Student: What surface does this nanobody cover on its target, a three-helix bundle dimerization domain-containing protein from an unclassified Rhodococcus?
Target: MSPEEEQRQIKLVVDRLSLRYPEKTYAQVSDAVARAYGGFAGGRIRDFIPLLVERHADQELARAVVPVRP
Starting binder: DVQLVESGGGSVQAGGSLRLSCAASGKTLRKSVVGWFRQAPGKEREGVAAGFSSTGRTYYADSVKGRFTVSLDNAENTVYLQMNSLKPEDTALYYCAATDYDDSDYDGGNQFAYWGQGTQVTVSS

Tutor: It covers a greasy patch of target Ile45, Phe48, Leu51 and Leu52, beside polar Glu54, Arg55 and His56. Numbering runs sequentially along each chain. All structures and outcomes here are computed, with no experiment behind them.

Student: The first trial edits binder alanine 50 to tryptophan, in CDR2, where it rests against target Phe48. How would binding shift?

Tutor: It would likely weaken. No reliable pose emerges, perhaps because the large ring has no room.

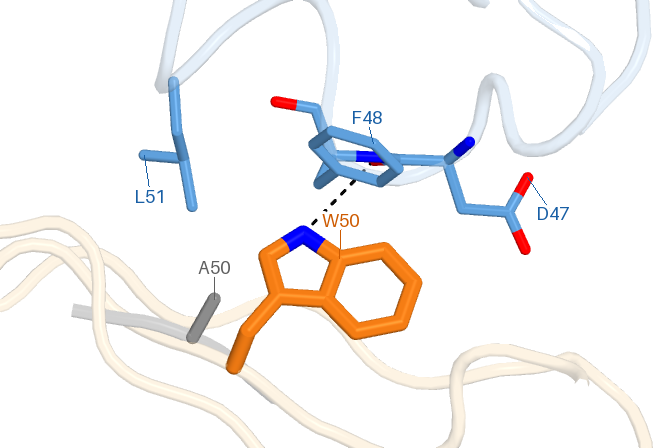
Alanine 50 to tryptophan near target Asp47, Phe48 and Leu51, with the old side chain gray, the new orange and the target blue. Only one of the repeated predictions is pictured each time, with dashes for its possible hydrogen bonds; the text goes by what most predictions agree on, which may be fewer bonds.

Student: In CDR3, Tyr106 touches target His56 and Glu60. Is tyrosine 106 to leucine a gain?

Tutor: No, predicted binding is neutral. Leucine keeps the His56 contact, so the ring seems dispensable here.

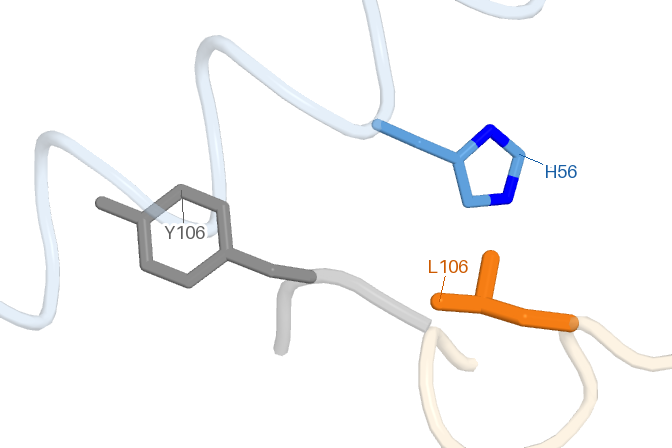
Tyrosine 106 to leucine beside target His56, with the old binder laid onto the new pose.

Student: CDR3's Gly108 and Asn110 graze target Phe40 and Leu52, respectively. Is glycine 108 to threonine, with asparagine 110 to leucine, an improvement or a regression?

Tutor: Neither; it is modelled on par. Thr108 finds no lasting partner, and Leu110 meets target Gly39 and Phe40 without evident benefit.

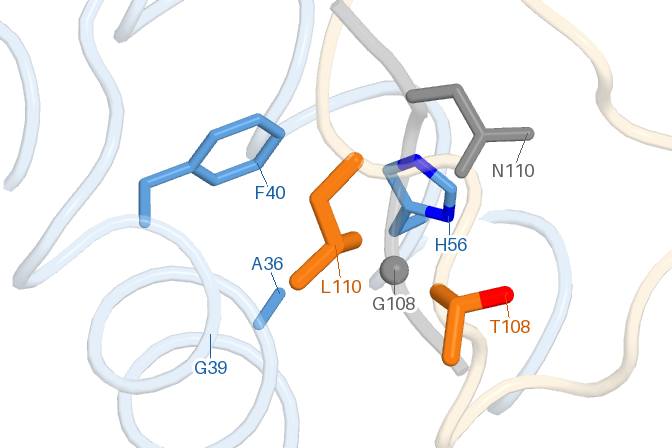
Glycine 108 to threonine and asparagine 110 to leucine near target Gly39 and Phe40.

Student: In CDR2, Phe52 contacts target Leu51 and Arg55, while Arg57 salt-bridges target Glu54 near Arg16. How does phenylalanine 52 to leucine, with arginine 57 to threonine, change affinity?

Tutor: It probably raises it greatly, and this becomes the parent, the design later edits build on. Binder Leu52 lies against target Glu54 and Arg55, and binder Thr57 and Thr55 hydrogen-bond to Glu54. Relieving repulsion from Arg16 may help, as may a closer fit, but neither edit is isolated.

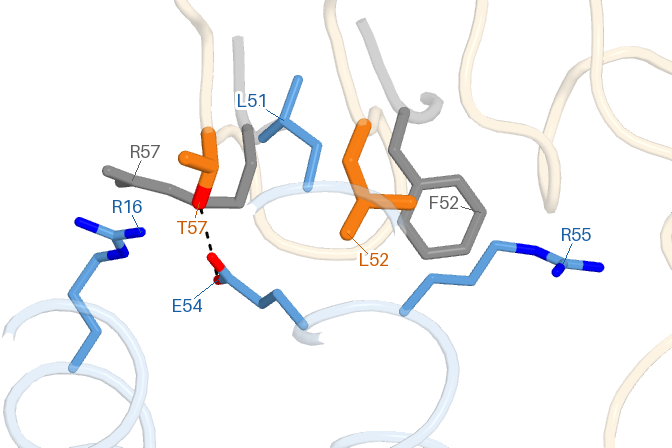
Phenylalanine 52 to leucine and arginine 57 to threonine near target Arg16, Leu51, Glu54 and Arg55.

Student: Lys31 in CDR1 and Tyr101 in CDR3 both make backbone hydrogen bonds to target Arg55. Does lysine 31 to asparagine, with tyrosine 101 to aspartate, improve or spoil binding?

Tutor: It is predicted to improve it, so both edits carry forward. Asn31 only brushes target Arg55 and Gln59, but Asp101 keeps its bond and binder Asp102 adds another. A more negative binder plausibly suits that arginine.

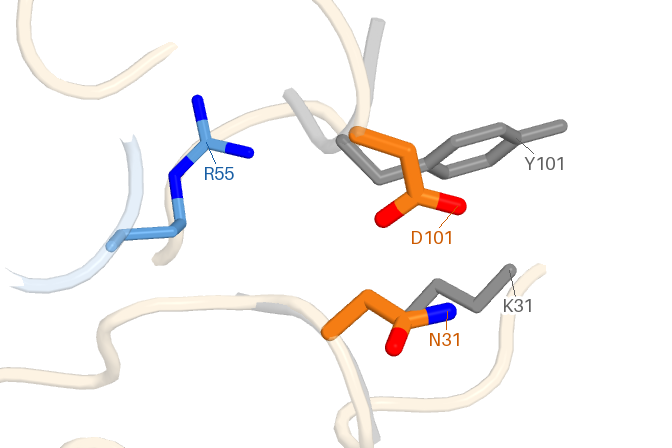
Lysine 31 to asparagine and tyrosine 101 to aspartate around target Arg55.

Student: Binder Leu52 contacts target Glu54 and Arg55; binder Thr55 bonds to Glu54 and touches Arg20 and Asp58. Would leucine 52 to aspartate, with threonine 55 to histidine, hurt?

Tutor: Yes, it's predicted to hurt. Asp52 salt-bridges target Arg55, but His55 gives up the Glu54 bond, touching Asp58 and Gln59 instead. The new bridge apparently cannot repay the lost fit.

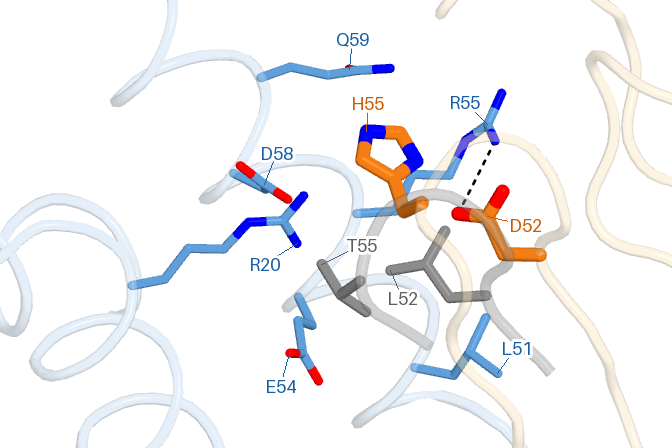
Leucine 52 to aspartate and threonine 55 to histidine near target Glu54, Arg55, Asp58 and Gln59.

Student: CDR2's Tyr59 covers target Met1, Gln9, Phe48 and Leu51; CDR3's Thr99 skims target Leu52 and Arg55. How would binding shift with tyrosine 59 to arginine and threonine 99 to glutamate?

Tutor: It would likely weaken sharply. Arg59 bonds to target Gln9, and Glu99 to Arg55 and His56, but binder Asp101 and Asp102 lose their Arg55 bonds. Charges beside the greasy patch may be costly.

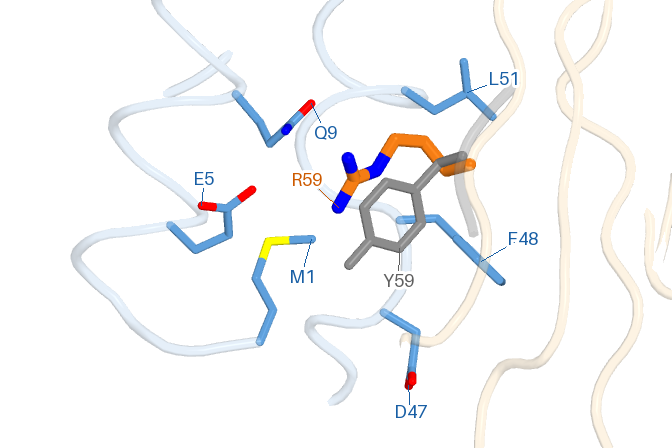
Tyrosine 59 to arginine near target Gln9, Phe48 and Leu51.

Student: In CDR3, Asp105 salt-bridges target Arg55 and bonds to His56; Gln111 bonds to the backbone of target Arg44 and Ile45. Is aspartate 105 to methionine, with glutamine 111 to histidine, a gain?

Tutor: No, it loses predicted binding. Met105 hardly reaches target Gly39, and His111 leans on target Phe40 and Leu52. Both positions lose their polar bonds, so either could be responsible.

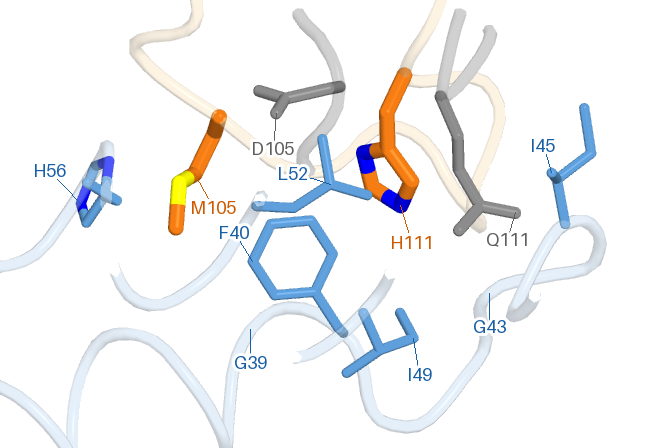
Aspartate 105 to methionine and glutamine 111 to histidine near target Gly39, Phe40, Ile45 and Leu52.

Student: Next to Asp105 and its bridge, Tyr106 now covers target Ala36, Gly39, Phe40 and His56. Is aspartate 105 to arginine, with tyrosine 106 to methionine, an improvement or a regression?

Tutor: A predicted regression. Met106 keeps those contacts, while Arg105 merely grazes His56. That suggests the charge reversal, which removes the bridge to target Arg55, is the likelier cause.

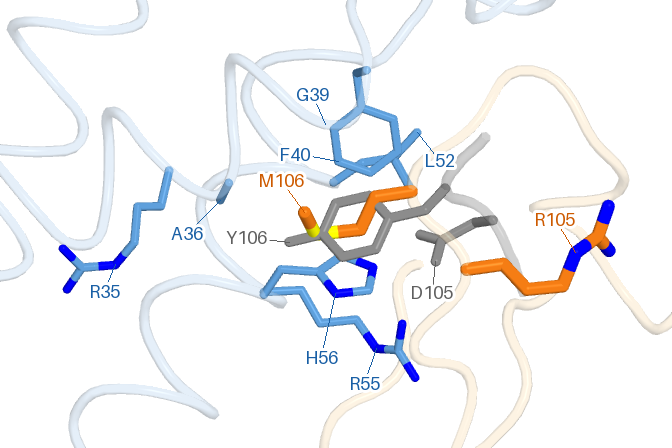
Aspartate 105 to arginine and tyrosine 106 to methionine near target Phe40, Arg55 and His56.

Student: CDR3's Asp107 bonds backbone to backbone with target Gly39. How does aspartate 107 to asparagine change affinity?

Tutor: It probably leaves it unchanged. Asn107 holds no stable contact, so that bond seems to matter little.

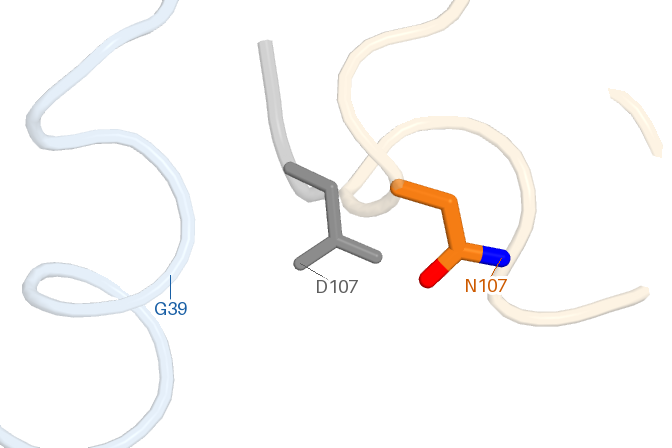
Aspartate 107 to asparagine beside target Gly39.

Student: Back to Tyr59, on target Met1, Gln9, Phe48 and Leu51. Does tyrosine 59 to proline improve or spoil binding?

Tutor: It is predicted to spoil it badly. Proline retains only Phe48 and Leu51, and binder Leu52, Thr55 and Thr57 each shed a contact. Its rigid ring may distort the CDR2 strand.

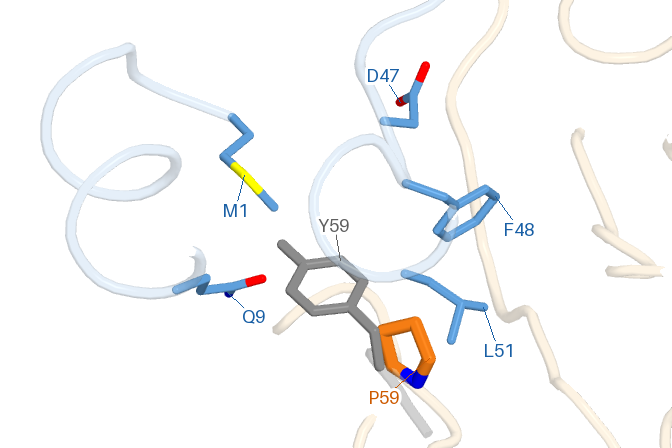
Tyrosine 59 to proline near target Met1, Gln9, Phe48 and Leu51.

Student: Tyr106 lies across target Ala36, Gly39, Phe40 and His56, and Asp107 bonds to Gly39. Would tyrosine 106 to phenylalanine, with aspartate 107 to tyrosine, hurt?

Tutor: Yes, it's expected to. Phe106 trades Gly39 for target Leu52, and Tyr107 bonds to target Arg35's backbone. CDR2 loses contacts meanwhile, so the binder may be shifting.

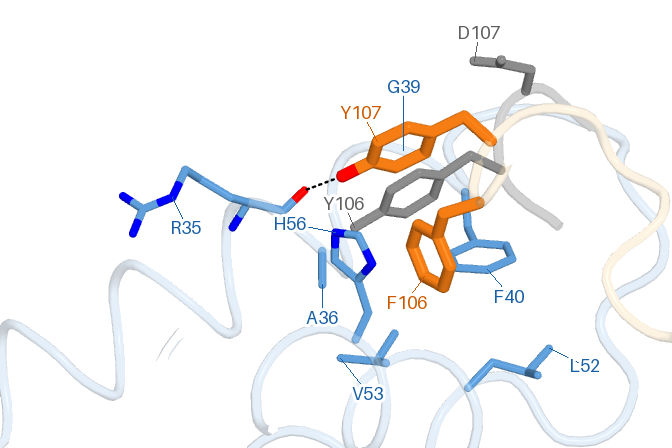
Tyrosine 106 to phenylalanine and aspartate 107 to tyrosine near target Arg35, Gly39, Phe40 and Leu52.

Student: Ala50 meets target Phe48, and binder Leu52 meets target Glu54 and Arg55. How would binding shift with alanine 50 to leucine and leucine 52 to glutamine?

Tutor: It would likely weaken drastically, with no dependable pose. As with tryptophan, crowding at position 50 is plausible, though glutamine may contribute.

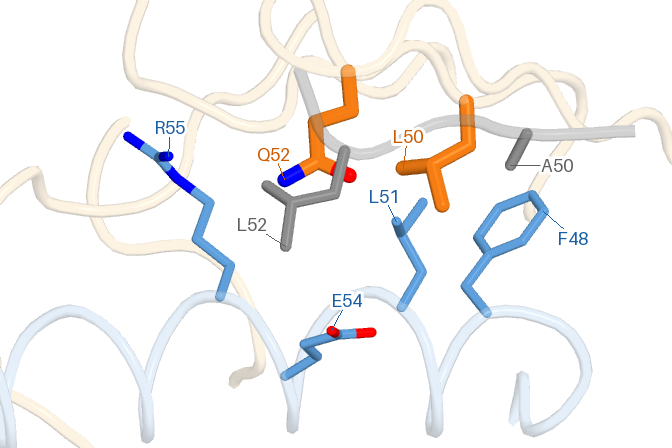
Alanine 50 to leucine and leucine 52 to glutamine near target Phe48, Leu51, Glu54 and Arg55.

Student: CDR1's Gly35 just reaches target Phe48. Is glycine 35 to alanine a gain?

Tutor: No, it is modelled as neutral. The methyl settles against Phe48 while binder Phe112 loses that contact, perhaps an even trade.

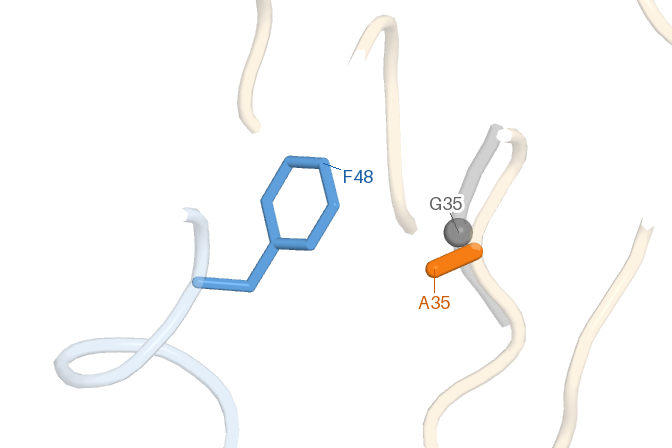
Glycine 35 to alanine beside target Phe48.

Student: CDR1's Ser32 brushes target Arg55, and Tyr59 still covers target Met1, Gln9, Phe48 and Leu51. Is serine 32 to glycine, with tyrosine 59 to threonine, an improvement or a regression?

Tutor: Neither, by prediction. Gly32 still brushes Arg55, and Thr59 keeps just Phe48 and Leu51. Proline kept those too, which suggests its trouble lies in the backbone.

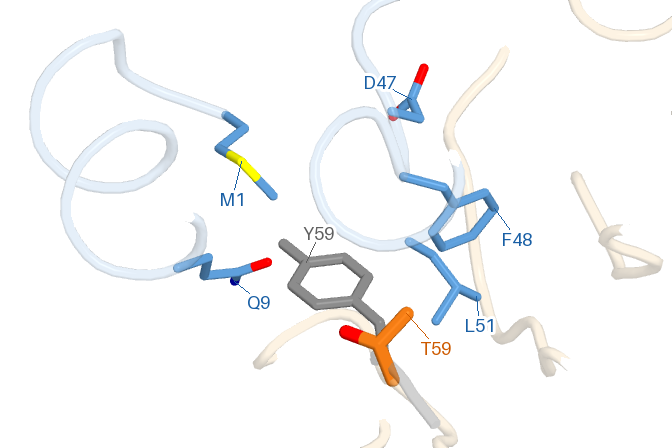
Tyrosine 59 to threonine near target Phe48 and Leu51.

Student: Given Ser32's faint contact with target Arg55, how does serine 32 to tyrosine change affinity?

Tutor: It probably raises it, and this becomes the parent. Tyr32 hardly touches Arg55, so its own contacts don't explain the gain. The effect may be indirect: binder Asn31 gains a backbone bond to Arg55 as Asp101 loses one, and binder Ser54 switches from target Arg20 to Asp58.

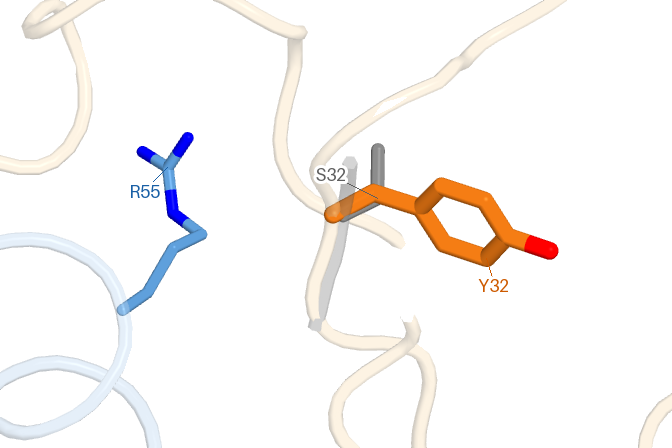
Serine 32 to tyrosine beside target Arg55.

Student: Which design is best overall?

Tutor: This last parent, with a confident modelled interface and far better predicted binding than the start. It carries Asn31, Tyr32, Leu52, Thr57 and Asp101.
Final binder: DVQLVESGGGSVQAGGSLRLSCAASGKTLRNYVVGWFRQAPGKEREGVAAGLSSTGTTYYADSVKGRFTVSLDNAENTVYLQMNSLKPEDTALYYCAATDDDDSDYDGGNQFAYWGQGTQVTVSS

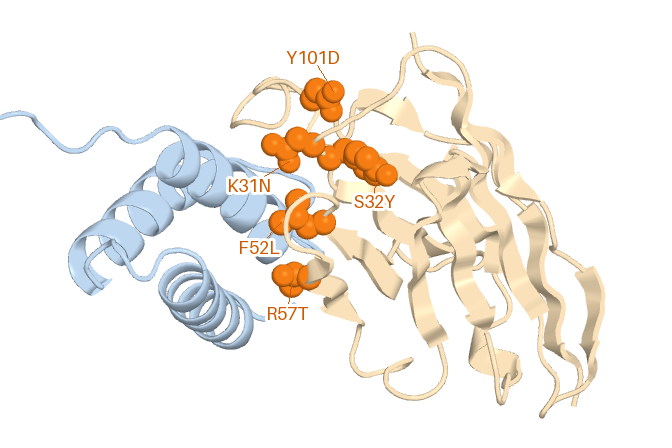
The final complex, with the target pale blue, the binder pale orange and side chains differing from the start as orange spheres.

Student: What does this target want from a binder?

Tutor: The predictions favor covering its greasy patch with hydrophobic binder residues Val33, Phe37 and Phe112, a small Ala50, and tyrosine or threonine at 59. They favor binder Leu52 alongside short hydrogen bonders, Thr55 and Thr57, at target Glu54. Around target Arg55 and His56 they favor an acidic CDR3, including Asp105, supported by Asn31 and Tyr32, while binder Gln111 holds the target's Arg44 and Ile45 backbone.

They disfavor bulk at binder position 50 and proline at 59. With less certainty, since the edits come paired, they also disfavor polar residues at 52, losing the acid at 105, and adding charges at 59 and 99.